User: The target is a PqqD family protein from the Terrabacteria group. Where does this nanobody sit on it?

Target: MKLKSSFVTHNTDAEHVMISVDSQAFSGLVRSNSTAAYIVEMLKAGATESQLVGACLERYEVDELEAQAGVAYVLEMLRAIDALDE

Starting nanobody: EVQLVESGGGVVQPGGSLRLSCAASGFTIGDHIMYWYRQAAGIERELIASIYGDFLWLYVDSVKGRFTISRDNSENTMYLQMNSLRAEDTGLYYCAKKAGRGRTIALHASEIDYWGQGTLVTVSS

Predicted structure:
Amino acid sequence: MKLKSSFVTHNTDAEHVMISVDSQAFSGLVRSNSTAAYIVEMLKAGATESQLVGACLERYEVDELEAQAGVAYVLEMLRAIDALDE
Amino acid sequence: EVQLVESGGGVVQPGGSLRLSCAASGFTIGDHIMYWYRQAAGIERELIASIYGDFLWLYVDSVKGRFTISRDNSENTMYLQMNSLRAEDTGLYYCAKKAGRGRTIALHASEIDYWGQGTLVTVSS
């Protein structure tokens, strides 16, 4: 799965933003926390759900269930706004 | 019983600010995706902002950079801070949720199961 090119990210120390450009499902702005932003950045190059979970386990002090839940929430949100190529 | 009660609407000049509140009862607001929709005259209710846990805050183009959605879990209340208001922002503002935990974002009003009664915002010069 991969982030669609119709979504552009901008990350700063203070905030993480994703902007929809030329999308029929959603046109607007999404702000995210740093964890969601990290997942989205990995999806720019493409990743499997297992790879996203593995990356979160390495980066954060969370157990596997927490990582799986966090990744699933972010993917569900991205699917709802038609942000994923699967 | 799920109840959503909006407040904070009023009359404001262009460039002004308002803060809307949505008091929730019958569920824990922090466990759900919550929405602000608005309805201008002659138009169906349209999504303007959504909050999804501590992960995502979504804004449509017409309000991005001007409106901020937030919540206070201790008060079981969601807020919409509206800055730089324009005449086009005039309308009824509704808070909303899907039935259950509703893990898919409702981009259209037809997907919403619970509505408040709305609070009127009028931006006039």
């Amino acid at each position: 799965m991969k982030l669609k090119s119709s979504f552009v990210t901008h990350n700063t120390d203070a905030e993480h933003v994703m902007i929809s450009v030329d999308s029929q499902a959603f046109s607007g702005l999404v702000r995210s926390n740093s964890t969601a932003a990290y997942i989205v950045e990995m999806l720019k190059a493409g990743a499997t759900e297992s790879q996203l979970v593995g990356a979160c386990l390495e980066r954060y002090e969370v157990d596997e269930l927490e990582a799986q839940a966090g990744v699933a929430y972010v993917l569900e949100m991205l699917r709802a706004i038609d942000a994923l190529d699967e | 019983e799920v109840q959503l009660v909006e407040s904070g609407g009023g009359v404001v000049q262009p460039g002004g600010s308002l803060r809307l509140s949505c008091a929730a009862s019958g569920f824990t607001i922090g466990d759900h995706i919550m929405y602000w929709y608005r309805q201008a005259a002659g138009i169906e209710r349209e999504l303007i902002a959504s909050i999804y846990g501590d992960f995502l805050w979504l804004y449509v183009d017409s309000v991005k950079g001007r409106f901020t959605i937030s919540r206070d879990n201790s008060e079981n209340t969601m807020y919409l801070q509206m800055n730089s208001l324009r005449a086009e922002d005039t309308g009824l503002y509704y808070c909303a949720k899907k039935a259950g935990r509703g893990r898919t974002i409702a981009l259209h009003a037809s997907e919403i199961d619970y509505w408040g009664q709305g609070t009127l915002v009028t931006v006039s010069s």

Model: The site combines a target strand, G28 to S32, its flanking loops, and a helix face from A72 to I81. The binder's CDR2 pairs with the strand, while CDR3 lies against the helix. All structures and binding effects here are computed, not measured. Numbering is sequential along each chain.

User: What do L58V and Y59V do to the binder?

Model: The modelled interface deteriorates sharply against the parent, the best design so far, and no reliable pose emerges. In CDR2, L58 packs against target F26 and V30, while Y59 pairs its backbone with target L29 and touches R31. Valines may be too short here.

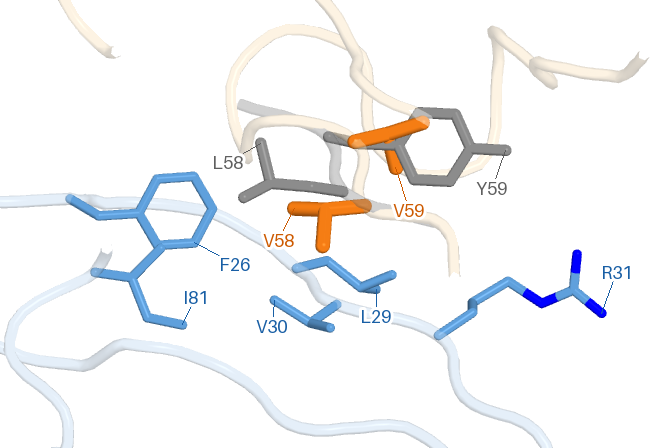
L58V and Y59V on the parent's pose near target F26, L29, V30 and R31, with old side chains gray, new ones orange and target residues blue. The close-ups each come from a single predicted structure, whose polar contacts are dashed; the text follows the consensus of the predictions, so the two can differ.

User: And W57Q with L107E?

Model: This design comes out far behind in the prediction, without a dependable pose. Binder W57 covers target R31 to N33, and L107 in CDR3 meets target F26 and I81. A charge beside those hydrophobic residues is plausibly costly, though neither substitution is isolated.

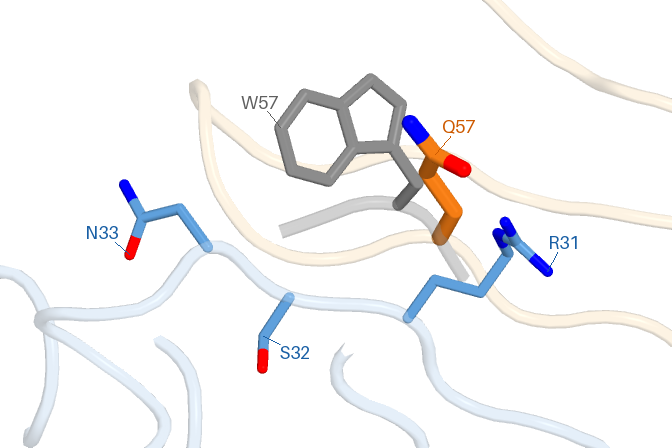
W57Q beside target R31, S32 and N33.

User: What about Y52D and L56D?

Model: By the model, it is far less likely to bind, and its placement is uncertain. In CDR2, Y52 rests on target Y73 and M77, and L56 on target V30, S32 and M77. Two carboxylates probably suit this largely nonpolar patch poorly.

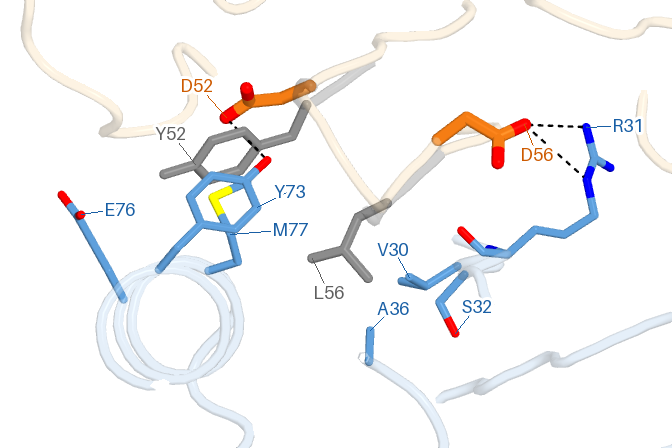
L56D and Y52D near target V30, S32, Y73 and M77.

User: How do F55T and L58W fare?

Model: They fall far behind in the prediction. Binder T55 keeps the backbone hydrogen bond to target N33 but touches M77 instead of V74. Binder W58 leaves target F26 and V30 for S27 and G28, suggesting that tryptophan cannot fit where leucine sits.

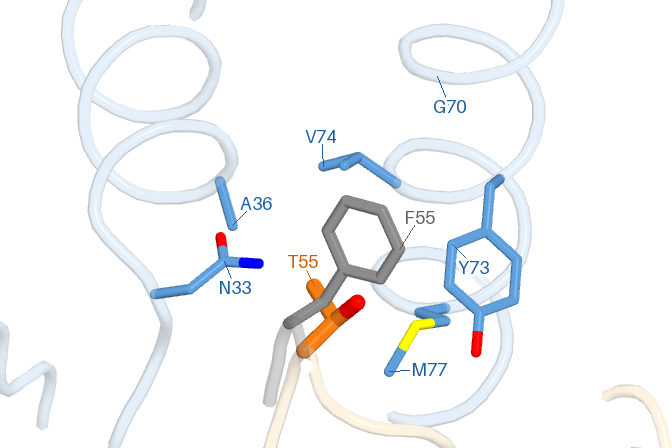
F55T among target N33, V74 and M77.

User: And W57D with Y59L?

Model: The modelled interface deteriorates. Both positions keep their backbone bonds, to target R31 and L29, but their packing over R31 to N33 disappears. A new contact between binder L107 and target A25 apparently does not compensate.

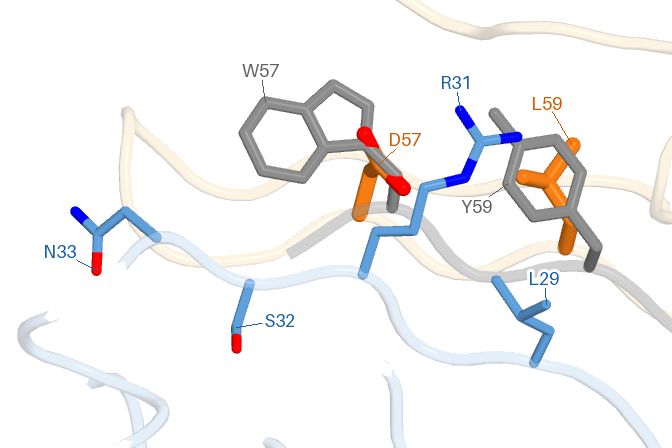
W57D and Y59L along target L29, R31, S32 and N33.

User: What happens with L56Y and R103F?

Model: The modelled interface improves, and this design becomes the parent. Binder Y56 keeps target S32 and M77 but loses V30, and binder Y52 loses target M77. In CDR3, F103 retains target Y73 and adds E76. The ring may cover the helix better than arginine does, but either substitution could be responsible.

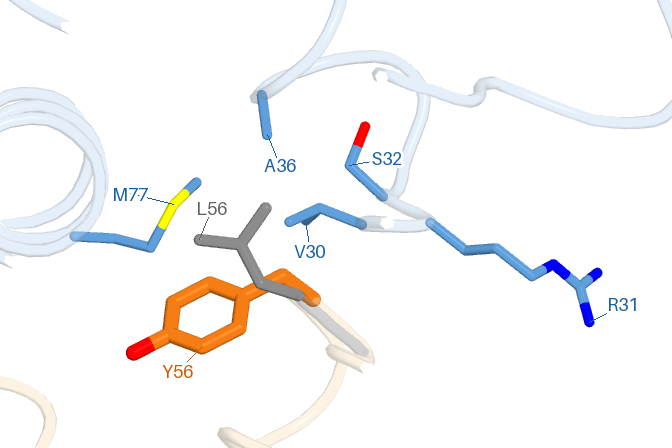
L56Y near target V30, S32 and M77.

User: What about D54Q and F103N?

Model: The prediction puts it far behind the new parent. In CDR2, Q54 adds a hydrogen bond to target T35, but the small, polar binder N103 leaves target Y73 and only grazes E76. The pose shifts, and binder positions 55 and 57 lose their backbone pairing, a likely cost.

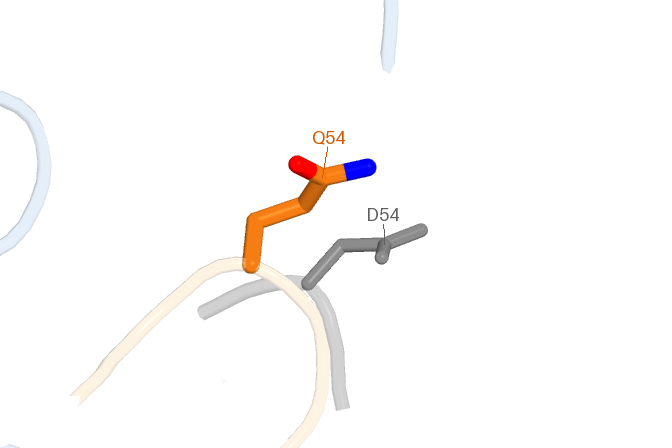
D54Q, with the parent laid onto the new pose.

User: And Y52N with Y59F?

Model: Binding is much less likely, by the model, and no trustworthy pose results. In the parent, Y52 packs against and hydrogen-bonds to target Y73, which asparagine may not reach. Binder Y59 bonds to target L29 through its backbone, so the contacts reveal no role for the deleted hydroxyl.

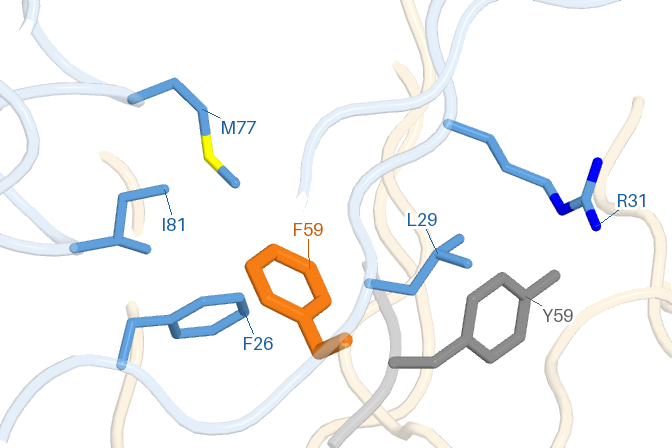
Y59F near target F26, L29 and R31.

User: What do F55M and L58N give?

Model: The modelled interface deteriorates badly, leaving the pose unresolved. The parent's F55 lies against target G70 and Y73, and its L58 against target F26 and V30. Polar asparagine seems a poor match for that hydrophobic pair, though losing the ring may also matter.

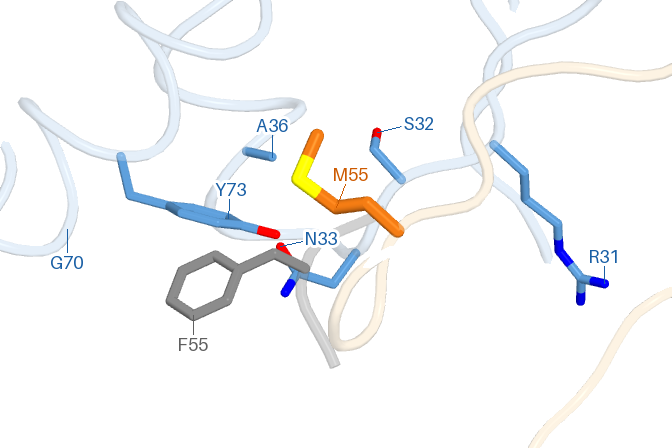
F55M beside target N33, G70 and Y73.

User: How about W57E and I105L?

Model: This design comes out far ahead in the prediction, and both substitutions carry forward. Binder E57 keeps the backbone bond to target R31 and adds a salt bridge with it. In CDR3, L105 touches target A80 instead of M77, and F103 gains target A72. Charge pairing is an attractive explanation, but its share is unknown.

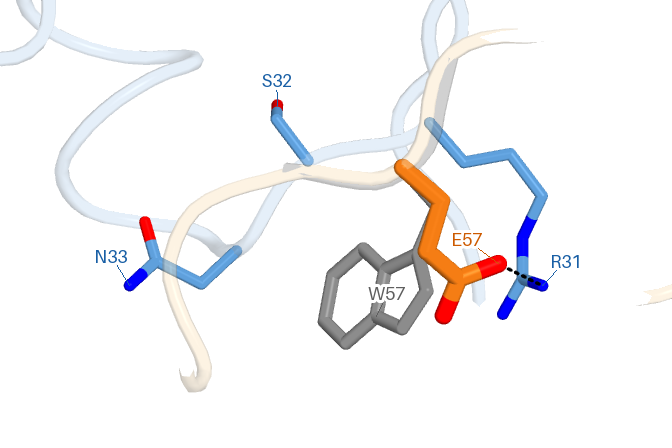
W57E beside target R31, S32 and N33.

User: And F55I with L105Y?

Model: It is more likely to bind, by the model, and becomes the parent. Binder I55 gives up target G70 but keeps Y73 and the N33 backbone bond. Binder Y105 spans target M77 and A80, so broader coverage of the helix may contribute.

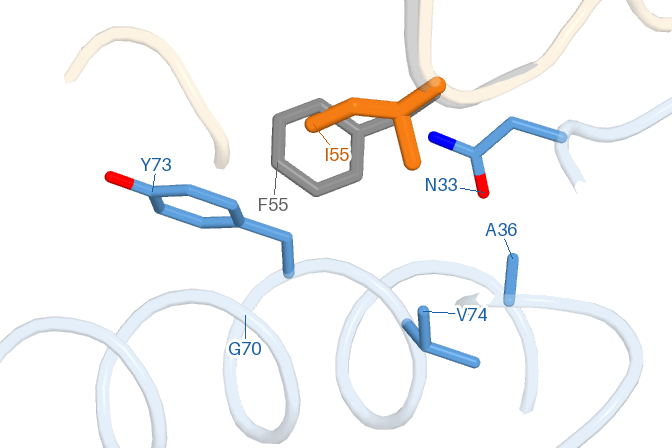
F55I among target N33, G70 and Y73.

User: What about E57D and Y59E?

Model: The modelled interface deteriorates greatly. The shorter binder D57 loses both its salt bridge and its backbone bond to target R31. Binder E59 takes over the bridge but no longer pairs with target L29, and the pose shifts. Charge pairing alone seems insufficient.

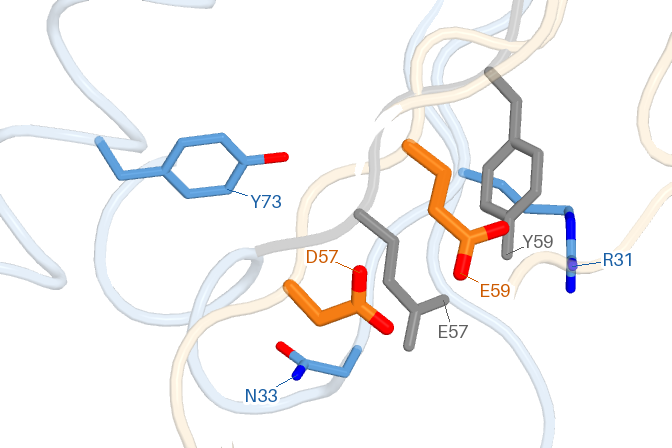
Y59E and E57D near target R31, N33 and Y73, with the parent laid onto the new pose.

User: How do Y52F and T104I compare?

Model: They come out about level in the prediction, so the parent stays. Binder F52 still rests on target Y73, suggesting that the hydroxyl is dispensable here. In CDR3, I104 packs against target E76, which threonine only brushes, without evident benefit.

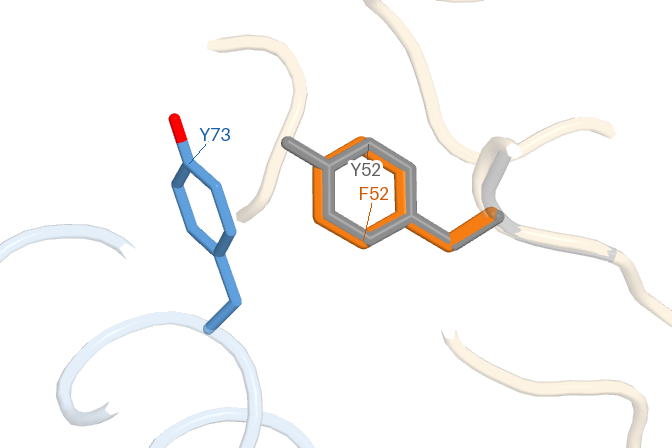
Y52F beside target Y73.

User: And Y56W with Y59P?

Model: The model makes this design far less likely to bind. In a different pose, binder W56 trades target S32 and M77 for residues including T35, I39 and Y73. Binder P59 pairs with target R31 rather than L29. Proline lacks a backbone NH and tryptophan is bulky, so either could upset the strand alignment.

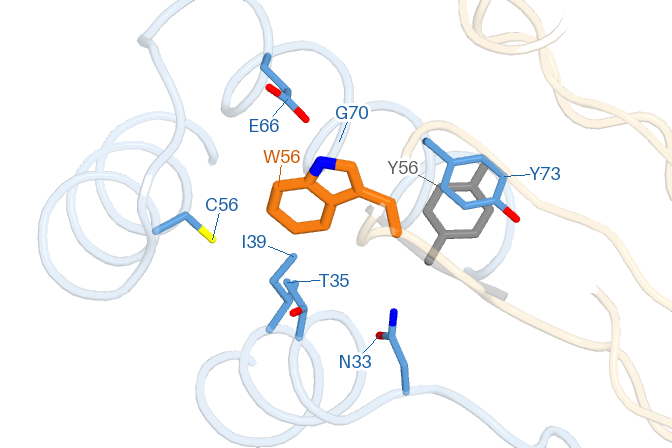
Y56W near target T35, I39, G70 and Y73, with the parent laid onto the new pose.

User: What do Y56V and Y59T do?

Model: They land well behind in the prediction, by a large margin. Binder T59 preserves the bond to target L29, but binder V56 touches target Y73 instead of S32 and M77, perhaps for lack of reach. Binder I55 and F103 lose target Y73 and E76, respectively.

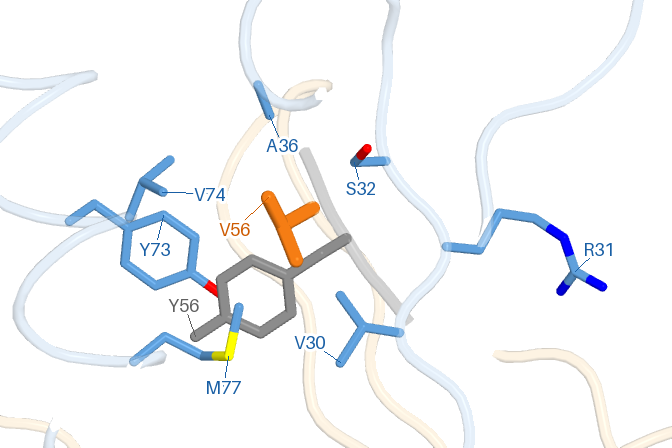
Y56V among target S32, Y73 and M77.

User: And Y59Q with L107I?

Model: The modelled interface deteriorates steeply. Binder Q59 loses the backbone bond to target L29, and binder I107 contacts target A80 rather than I81. The strand and helix contacts may both be loosened.

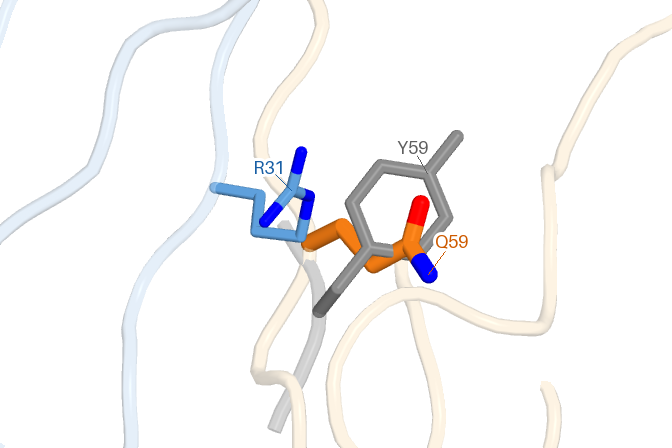
Y59Q near target R31, with the parent laid onto the new pose.

User: Which design ranks best overall?

Model: The one carrying F55I, L56Y, W57E, R103F and I105Y, which is far ahead of the start in the prediction and has a confidently modelled interface.

Its sequence: EVQLVESGGGVVQPGGSLRLSCAASGFTIGDHIMYWYRQAAGIERELIASIYGDIYELYVDSVKGRFTISRDNSENTMYLQMNSLRAEDTGLYYCAKKAGRGFTYALHASEIDYWGQGTLVTVSS

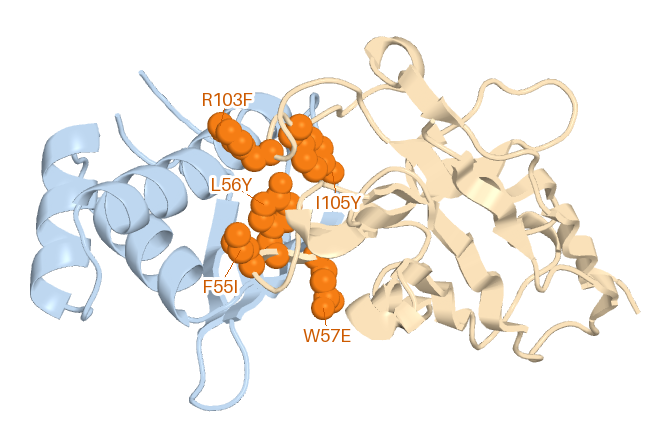
The final complex, with the target pale blue, the binder pale orange and side chains that differ from the start as orange spheres.

User: So what does this target want from a binder?

Model: The predictions favor backbone pairing from binder positions 55, 57, 59 and 61 to target N33, R31, L29 and S27. Along that stretch, they favor hydrophobic I55 against target Y73, Y56 across target S32 and M77, glutamate at 57 bridging to target R31, and L58 on target F26 and V30. Y59 is worth keeping, since every design replacing it falls behind, although the contacts do not fully explain why.

On the helix, they favor aromatic rings at binder 52 and 103 against target Y73, tyrosine at 105 over target M77 and A80, and leucine at 107 on target I81. They disfavor charged or small polar residues at these packing sites, tryptophan at 56 or 58, and changes that disturb the backbone pairing. Because the substitutions come in pairs, each single-position preference remains an inference.